The target is the transcriptional regulatory protein OmpR from the Pseudomonas fluorescens group, possibly just one domain of it.

Target sequence: MLAFDDWRLDMVSHRLFHIDGEEVILSGADFALLKLFLDHPQEILDRDTIGNATRGRDLMPLDRIVDMAVSRLRQRLRDTEKPPRLIRTVRGSGYQLAATVVASNGH

Starting nanobody, numbered sequentially rather than by an antibody scheme: QVQLQESGGGLVQAGGSLRLSCAASGSIASIDFVGWYRQAPGKQRELVAVIDDVNTDYADSVKGRFTISRDNAKNTVYLQMDSLRPEDTAVYYCNAIIYNYYFSSYWGQGTQVTVSS

Backbone model:
């Protein structure tokens, strides 16, 4: 179990829980992107790093897919303030998870 | 595995309209991104429009003229193309991306759109 902000992610089941008890359903893409951010807390991840998790990026405009994926993940995480506070845009550089990540020994 | 079938292409005069359809063989709600791409002869395939359950995005060349939408109940994504120009002539492809441990990309066979002046 990983804890970050008001969220808990079960790394075995891929289930995301808010501290209020609500479960949020993640798509496979949402989970993969969230895991990438959780593995690199506070680090600025550029679009090439985020998109390199896909080997099938031929013919896809990678930057647009990355931006849409981040936008969708923000919606899942209730990160909807302006500017977003949890997954921050670092203009000209990429995206950054602005939270500490704590491993929970709850299994 | 996703199979995609495009339809709605054809010959139209400049200023006219066409509506392209992309029917998916599985639940389109489980697809992370659906897009329309086009390829004119001798050119690289380019993004036209893309949609997920939150956002849409468009190539600058089609903004205000084309509208992407989806109907989850019909497992179909649409591209409404208005104010067509000869430079819109291309084969239009539907593309779906699904994550299952890795990103998988699926393409339709394409539908020809020809805009005559």
């Amino acid at each position: 179990m990983l804890a970050f902000d008001d969220w808990r992610l079960d790394m075995v089941s891929h289930r995301l829980f808010h501290i209020d008890g609500e479960e949020v359903i993640l798509s496979g893409a949402d989970f993969a992107l969230l895991k990438l951010f959780l593995d690199h807390p506070q680090e600025i991840l550029d679009r090439d790093t985020i998109g390199n998790a896909t080997r099938g990026r031929d013919l896809m405009p990678l930057d647009r897919i990355v931006d849409m994926a981040v936008s969708r993940l923000r919606q899942r995480l209730r990160d909807t303030e302006k500017p977003p506070r949890l997954i921050r845009t670092v203009r000209g550089s990429g995206y950054q998870l602005a939270a500490t990540v704590v491993a929970s020994n709850g299994h | 595995q996703v199979q995609l079938q495009e339809s709605g292409g054809g010959l139209v005069q400049a200023g006219g309209s066409l509506r392209l359809s992309c029917a998916a063989s599985g639940s389109i709600a489980s697809i992370d991104f659906v897009g329309w791409y086009r390829q004119a002869p001798g050119k690289q395939r380019e993004l036209v429009a893309v949609i997920d359950d939150v956002n849409t995005d468009y190539a600058d060349s089609v903004k205000g003229r084309f509208t992407i939408s989806r109907d989850n109940a019909k497992n179909t994504v649409y591209l409404q193309m208005d104010s067509l120009r000869p430079e819109d002539t291309a084969v239009y492809y539907c593309n779906a991306i699904i994550y299952n441990y890795y990103f998988s990309s699926y393409w339709g066979q394409g539908t020809q759109v020809t805009v005559s002046s």

All structures here are computed, and every effect on binding is a judgment from the predicted interface, not a measurement.

The first design puts leucine in place of the binder's Tyr99, in CDR3, and ranks lower than the starting sequence, our baseline. Tyr99 rests against the target's helical residues Ala29 and Ala32, whereas the leucine variant cannot be placed reliably. A branched side chain may cover these small alanines less well than a flat ring.

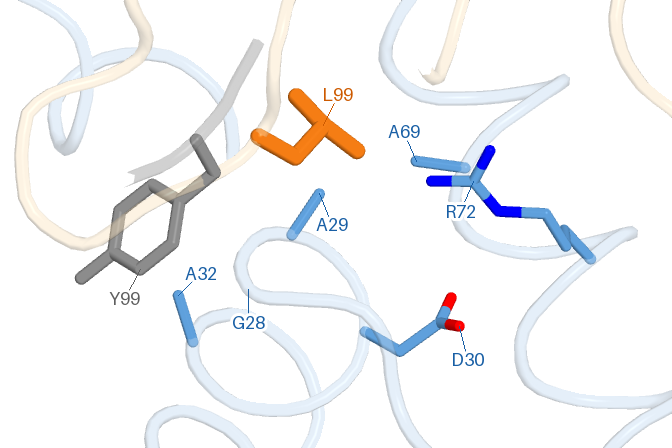
Leucine in place of Tyr99, overlaid on the baseline pose near target Ala29 and Ala32, with the old side chain gray, the new one orange and target residues blue. Here and below, any dashes link polar atoms that lie close in one sampled model; some don't hold up in repeat predictions, and the text doesn't count them.

Glutamate in place of Phe103, also in CDR3, is disfavored by the calculation. Phe103 has no consistent contact with the target and the variant's position is uncertain, so the contacts do not explain the drop.

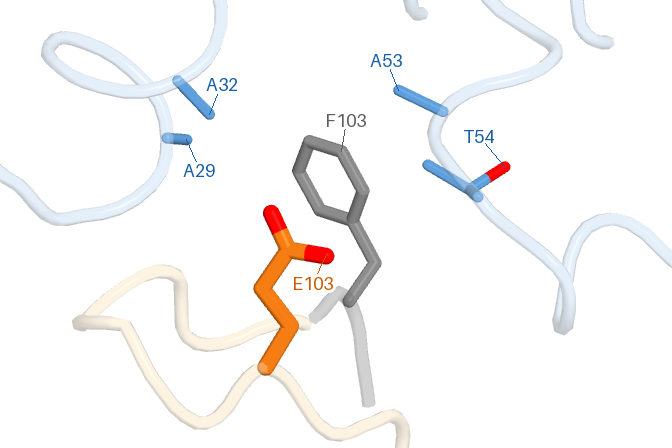
Glutamate in place of Phe103, overlaid on the baseline pose near target Ala29, Ala32 and Thr54.

With histidine in place of Asp53, in CDR2, computed binding goes down. The aspartate forms a salt bridge with the target's Arg76, and the variant finds no dependable binding arrangement. Histidine is mostly neutral, so it probably cannot supply the charge that this arginine pairs with.

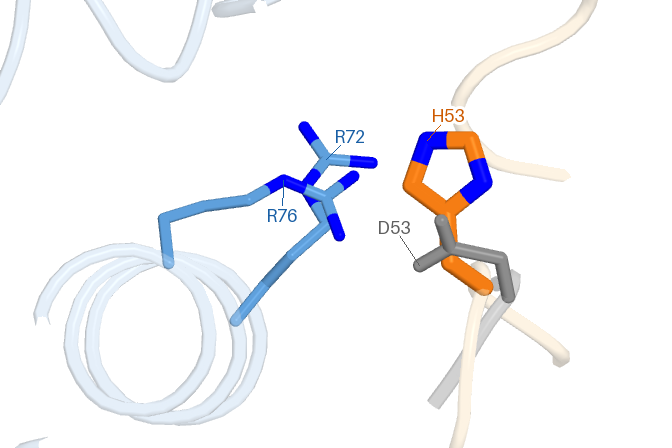
Histidine in place of Asp53, overlaid on the baseline pose beside target Arg72 and Arg76.

The next design combines alanine in place of Phe33, arginine in place of Asp53 and arginine in place of Ile97, and it is a poorer predicted binder. In the baseline, Phe33 of CDR1 covers the target's Ile65, Met68 and Ala69, Asp53 pairs with its Arg76, and Ile97 of CDR3 leans on its Met60. The variant's placement is unresolved. Lost hydrophobic surface, repulsion between arginines and a charge beside methionine are all plausible causes, but they cannot be separated.

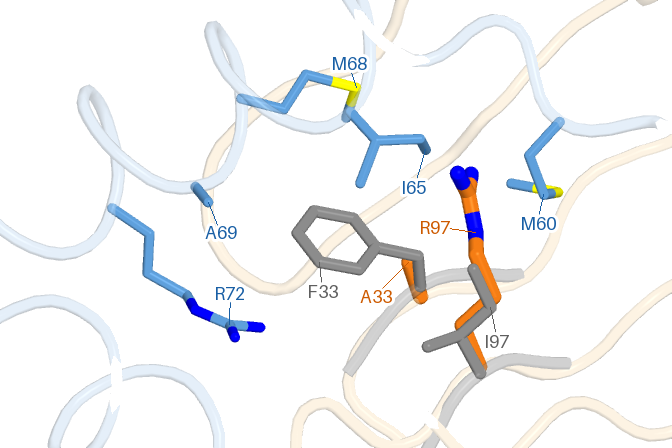
Arginine in place of Ile97 and alanine in place of Phe33, overlaid on the baseline pose near target Met60, Ile65, Met68 and Ala69.

Glycine in place of Tyr102, in CDR3, ranks higher and becomes the baseline. The tyrosine has no lasting contact, and the glycine only grazes the target's Ile50, Gly51, Asn52 and Arg55. The neighboring Tyr101, however, now lies against the target's Lys35. Removing a bulky ring and freeing the backbone may let the loop settle closer to the surface.

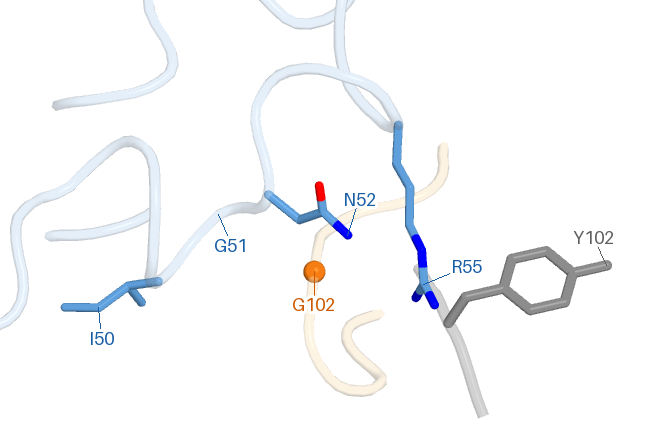
Glycine in place of Tyr102, with the old binder overlaid on the new pose near target Ile50, Gly51, Asn52 and Arg55.

Computed binding falls with phenylalanine in place of Tyr99. In this baseline the tyrosine touches the target's Ala29, Ala32, Leu33 and Ile50, and hydrogen-bonds to the Ile50 backbone. Phenylalanine retains only Ala29. The binder's Tyr101 also leaves the target's Lys35, although its Asn55 gains a hydrogen bond to the target's Ser71. The tyrosine hydroxyl appears to anchor this particular arrangement of the loop.

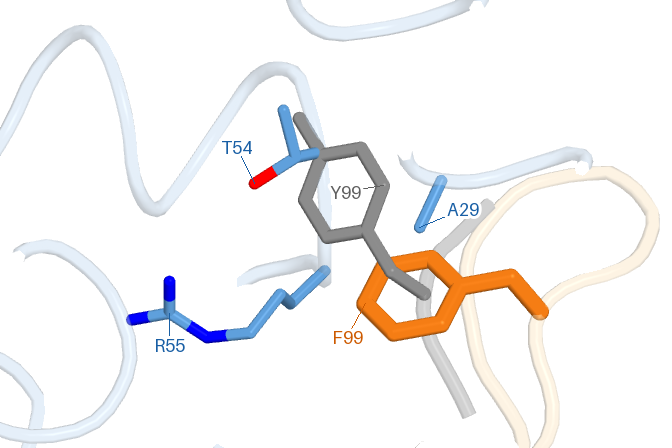
Phenylalanine in place of Tyr99, with the old binder overlaid on the new pose near target Ala29, Thr54 and Arg55.

Lysine in place of Tyr99 ranks far lower. The tyrosine's packing and hydrogen bond give way to a complex that cannot be modelled with confidence. A flexible, charged chain is probably a poor match for the target's nonpolar Ala29, Ala32, Leu33 and Ile50.

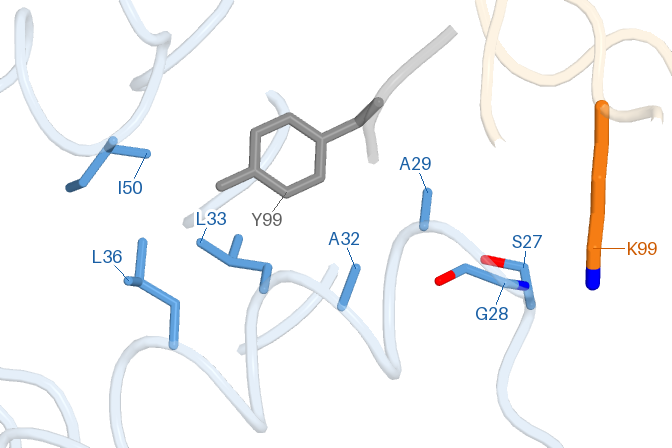
Lysine in place of Tyr99, overlaid on the baseline pose near target Ala29, Ala32, Leu33 and Ile50.

The calculation strongly disfavors glutamate in place of Asn95, at the base of CDR3. Asn95 makes no persistent contact with the target, yet the variant has no reliable placement. The contacts offer no explanation, though a longer, charged side chain could disturb the loop's footing.

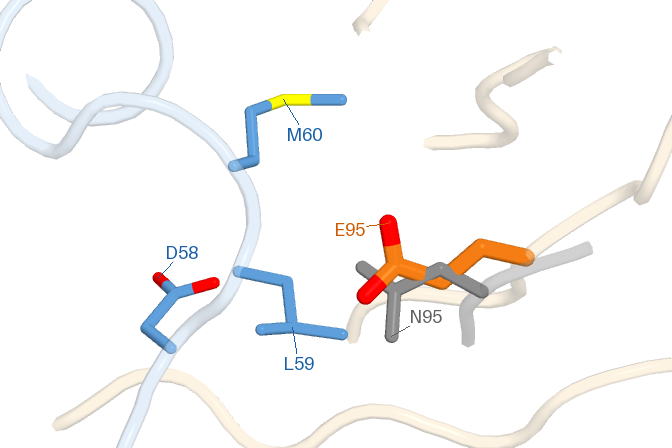
Glutamate in place of Asn95, near target Asp58, Leu59 and Met60.

Isoleucine in place of Phe33 makes a much poorer predicted binder. The ring currently spans the target's Met68, Ala69 and Arg72, and with isoleucine the docking becomes uncertain. Both residues are hydrophobic, so shape probably matters: a side chain that branches near the backbone cannot offer the same broad face to a helix.

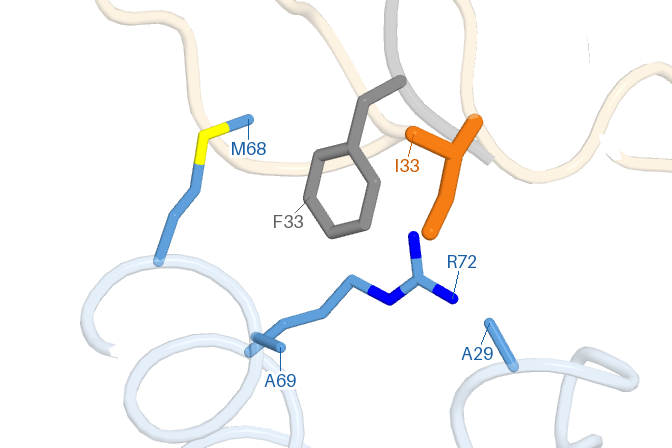
Isoleucine in place of Phe33, beside target Met68, Ala69 and Arg72.

With phenylalanine in place of Asp52, in CDR2, computed binding drops sharply. Asp52 sits against the target's Met68 and forms a salt bridge with its Arg72, while the variant settles into no clear position. A ring might suit the methionine, but it adds bulk and leaves the arginine without this charged partner.

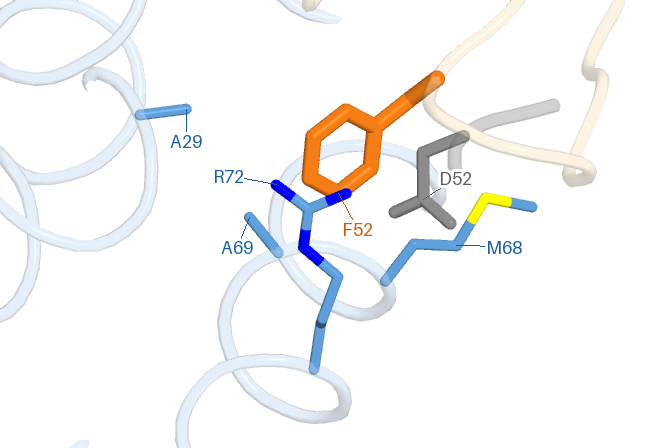
Phenylalanine in place of Asp52, beside target Met68 and Arg72.

Taken together, aspartate in place of Asn55, phenylalanine in place of Tyr99 and tyrosine in place of Gly102 rank far lower. The baseline has Asn55, in CDR2, hydrogen-bonded to the target's Gln75, Tyr99 anchored on its Ile50, and Gly102 skimming the same region. No trustworthy arrangement emerges for the variant. Phe99 and Tyr102 have each fared worse than the residues they replace, so the loss says little about Asp55 itself.

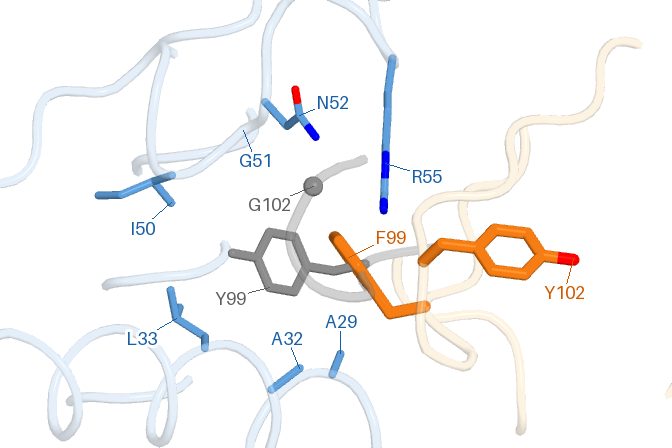
Phenylalanine in place of Tyr99 and tyrosine in place of Gly102, overlaid on the baseline pose near target Ala32, Ile50 and Arg55.

Valine in place of Asp52 is heavily disfavored by the calculation. The aspartate's contacts with the target's Met68 and Arg72 again give way to an uncertain complex. Valine is small, so the missing charge is a likelier common cause than excess bulk.

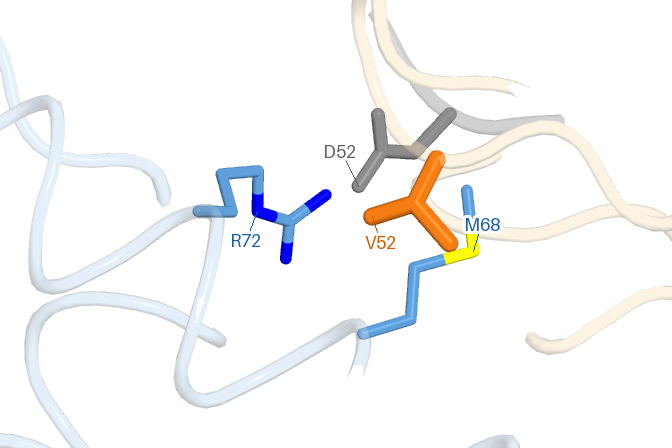
Valine in place of Asp52, overlaid on the baseline pose beside target Met68 and Arg72.

Glutamate in place of Asp32, in CDR1, gives a better predicted binder and is carried forward. Like aspartate, it touches the target's Ala29 and holds its Arg72 through a salt bridge and a backbone hydrogen bond. It also hydrogen-bonds to the target's Ser27 and to the backbone of Gly28 and Ala29. The extra methylene seems to bring the carboxylate to the start of that helix, where exposed backbone NH groups welcome negative charge.

Other binder residues shift too. Tyr99 leaves the target's Leu33 and Ile50, giving up its hydrogen bond, and moves to Gly28. Phe103 reaches the target's Ala29, and Asn55 bonds to its Ser71.

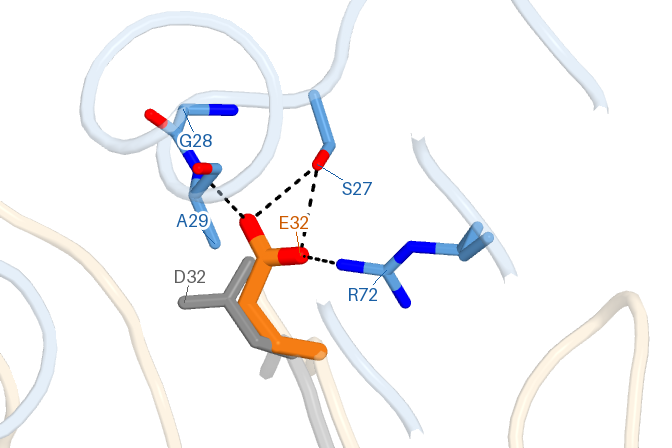
Glutamate in place of Asp32, with target Ser27, Gly28, Ala29 and Arg72.

Asparagine in place of Asp52 sends computed binding steeply down. It still touches the target's Met68, but the salt bridge to Arg72 is gone. The binder's Glu32 also loses its backbone-mediated hydrogen bonds with the target's Gly28 and Arg72, and Phe33 comes off that arginine. Asparagine is nearly the shape of aspartate, making this the clearest sign that the charge matters, perhaps by positioning Arg72 for the neighboring binder residues.

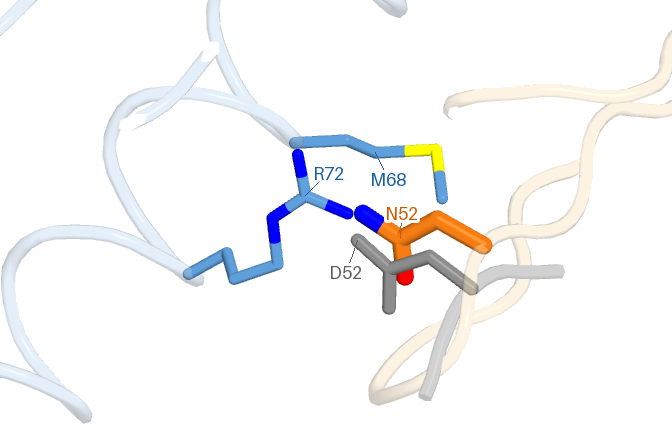
Asparagine in place of Asp52, beside target Met68 and Arg72.

A design with methionine in place of Val34, leucine in place of Val50 and phenylalanine in place of Tyr99 ranks far higher and becomes the baseline. Position 34, in CDR1, has no regular target contact with either residue. Leu50, in CDR2, meets the target's Met68 as valine does, while Phe99 extends the ring's coverage from the target's Gly28 to Ala29 and Ala32 as well. The binder's framework residue Tyr37 gains a hydrogen bond to the backbone of target Met60. Its Asn55 and Asp57 now press against target Met68 and Arg64 respectively, and its Phe103 leaves target Arg55.

This comparison cannot assign the gain to one edit. Phe99, disfavored earlier, may be acceptable now because the tyrosine's hydrogen bond to target Ile50 is already gone from the design it replaces.

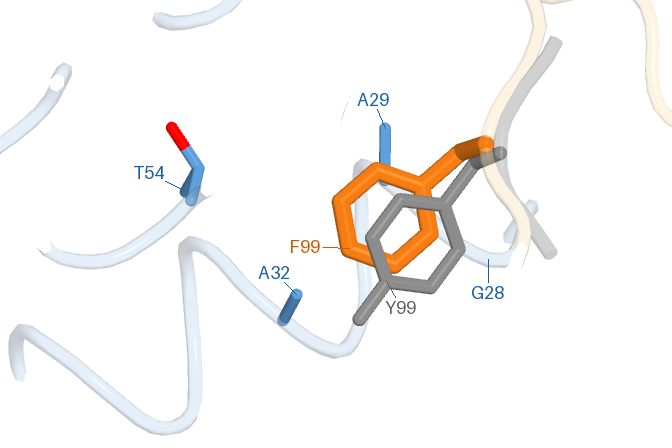
Phenylalanine in place of Tyr99, with target Gly28, Ala29, Ala32 and Thr54.

Aspartate in place of Tyr58, in CDR2, leaves computed binding about the same, and the baseline keeps tyrosine. Both residues hydrogen-bond to the target's Arg64 through their own backbone, which probably explains why the side chain matters so little.

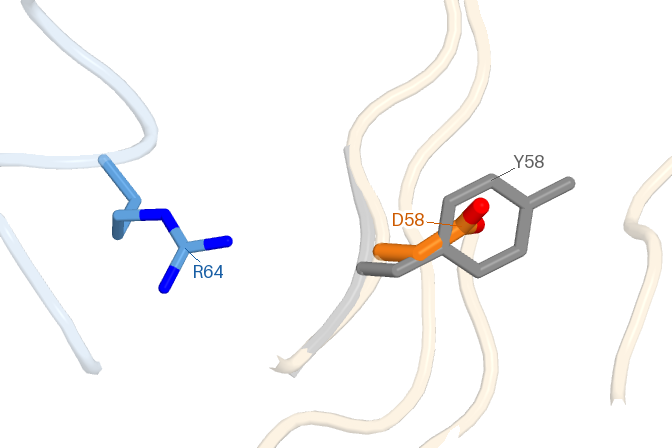
Aspartate in place of Tyr58, beside target Arg64.

Restoring valine in place of Leu50 yields a far poorer predicted binder. Valine still touches the target's Met68 and even adds Ile65, but the surrounding interface loosens. The binder's Tyr37 loses its hydrogen bond to target Met60, and its Leu47 and Asp57 no longer pack against target Pro61 and Arg64. This reversal isolates Leu50 as important in this background, perhaps because its longer side chain sets a spacing that suits those neighbors.

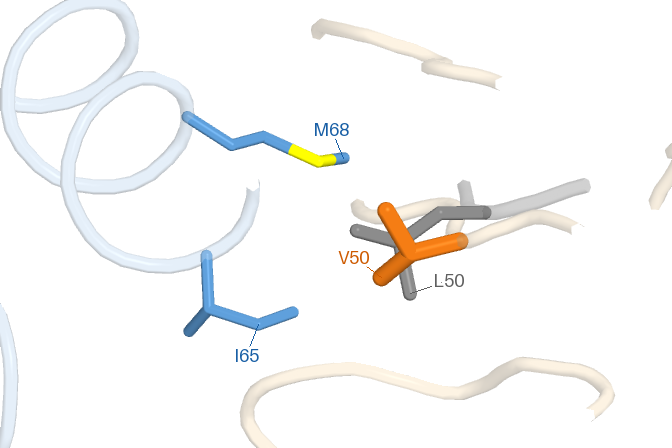
Valine in place of Leu50, beside target Ile65 and Met68.

The best design overall carries Glu32, Met34, Leu50, Phe99 and Gly102. It ranks far higher than the starting nanobody, and its interface is predicted with confidence.

Final sequence: QVQLQESGGGLVQAGGSLRLSCAASGSIASIEFMGWYRQAPGKQRELVALIDDVNTDYADSVKGRFTISRDNAKNTVYLQMDSLRPEDTAVYYCNAIIFNYGFSSYWGQGTQVTVSS

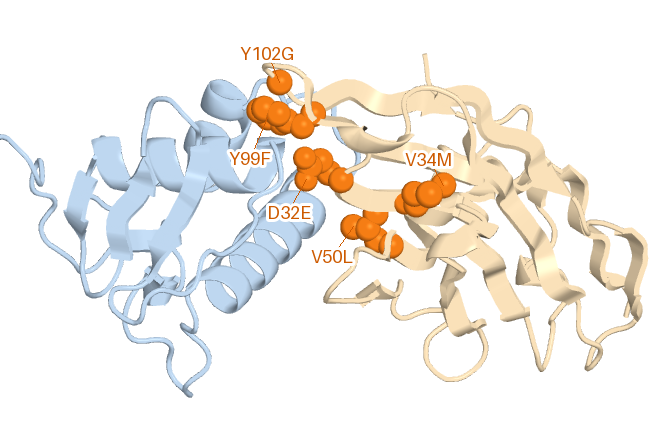
The whole final complex, with the target pale blue, the binder pale orange and side chains that differ from the start as orange spheres.

Against this target, the predictions favor acidic side chains facing the arginines, arranged around a hydrophobic center. The binder's Glu32 and Asp52 share the target's Arg72, with glutamate long enough to reach the helix start near Ser27 too. Asp53 pairs with the target's Arg76, and Asp57, which is never varied, with its Arg64. In the center, the favored residues are phenylalanine at binder position 33, over the target's Ile65, Met68, Ala69 and Arg72, and leucine at position 50, against its Met68.

In CDR3, the predictions favor an aromatic ring at position 99 over the target's Ala29 and Ala32, with the choice of tyrosine or phenylalanine depending on the rest of the design. They also favor glycine over tyrosine at 102. Phe103 is worth retaining, since it ends up against the target's Ala29, Thr54, Gly56 and Leu59. The framework's Tyr37 and Leu47 complete the interface at the target's Met60, Pro61 and Arg64, while binder position 58 tolerates tyrosine or aspartate.

The calculations argue against removing the negative charge at binder position 52 or 53, replacing the rings at 33 or 99 with aliphatic or charged chains, shortening Leu50 to valine, and introducing glutamate at 95 or 103.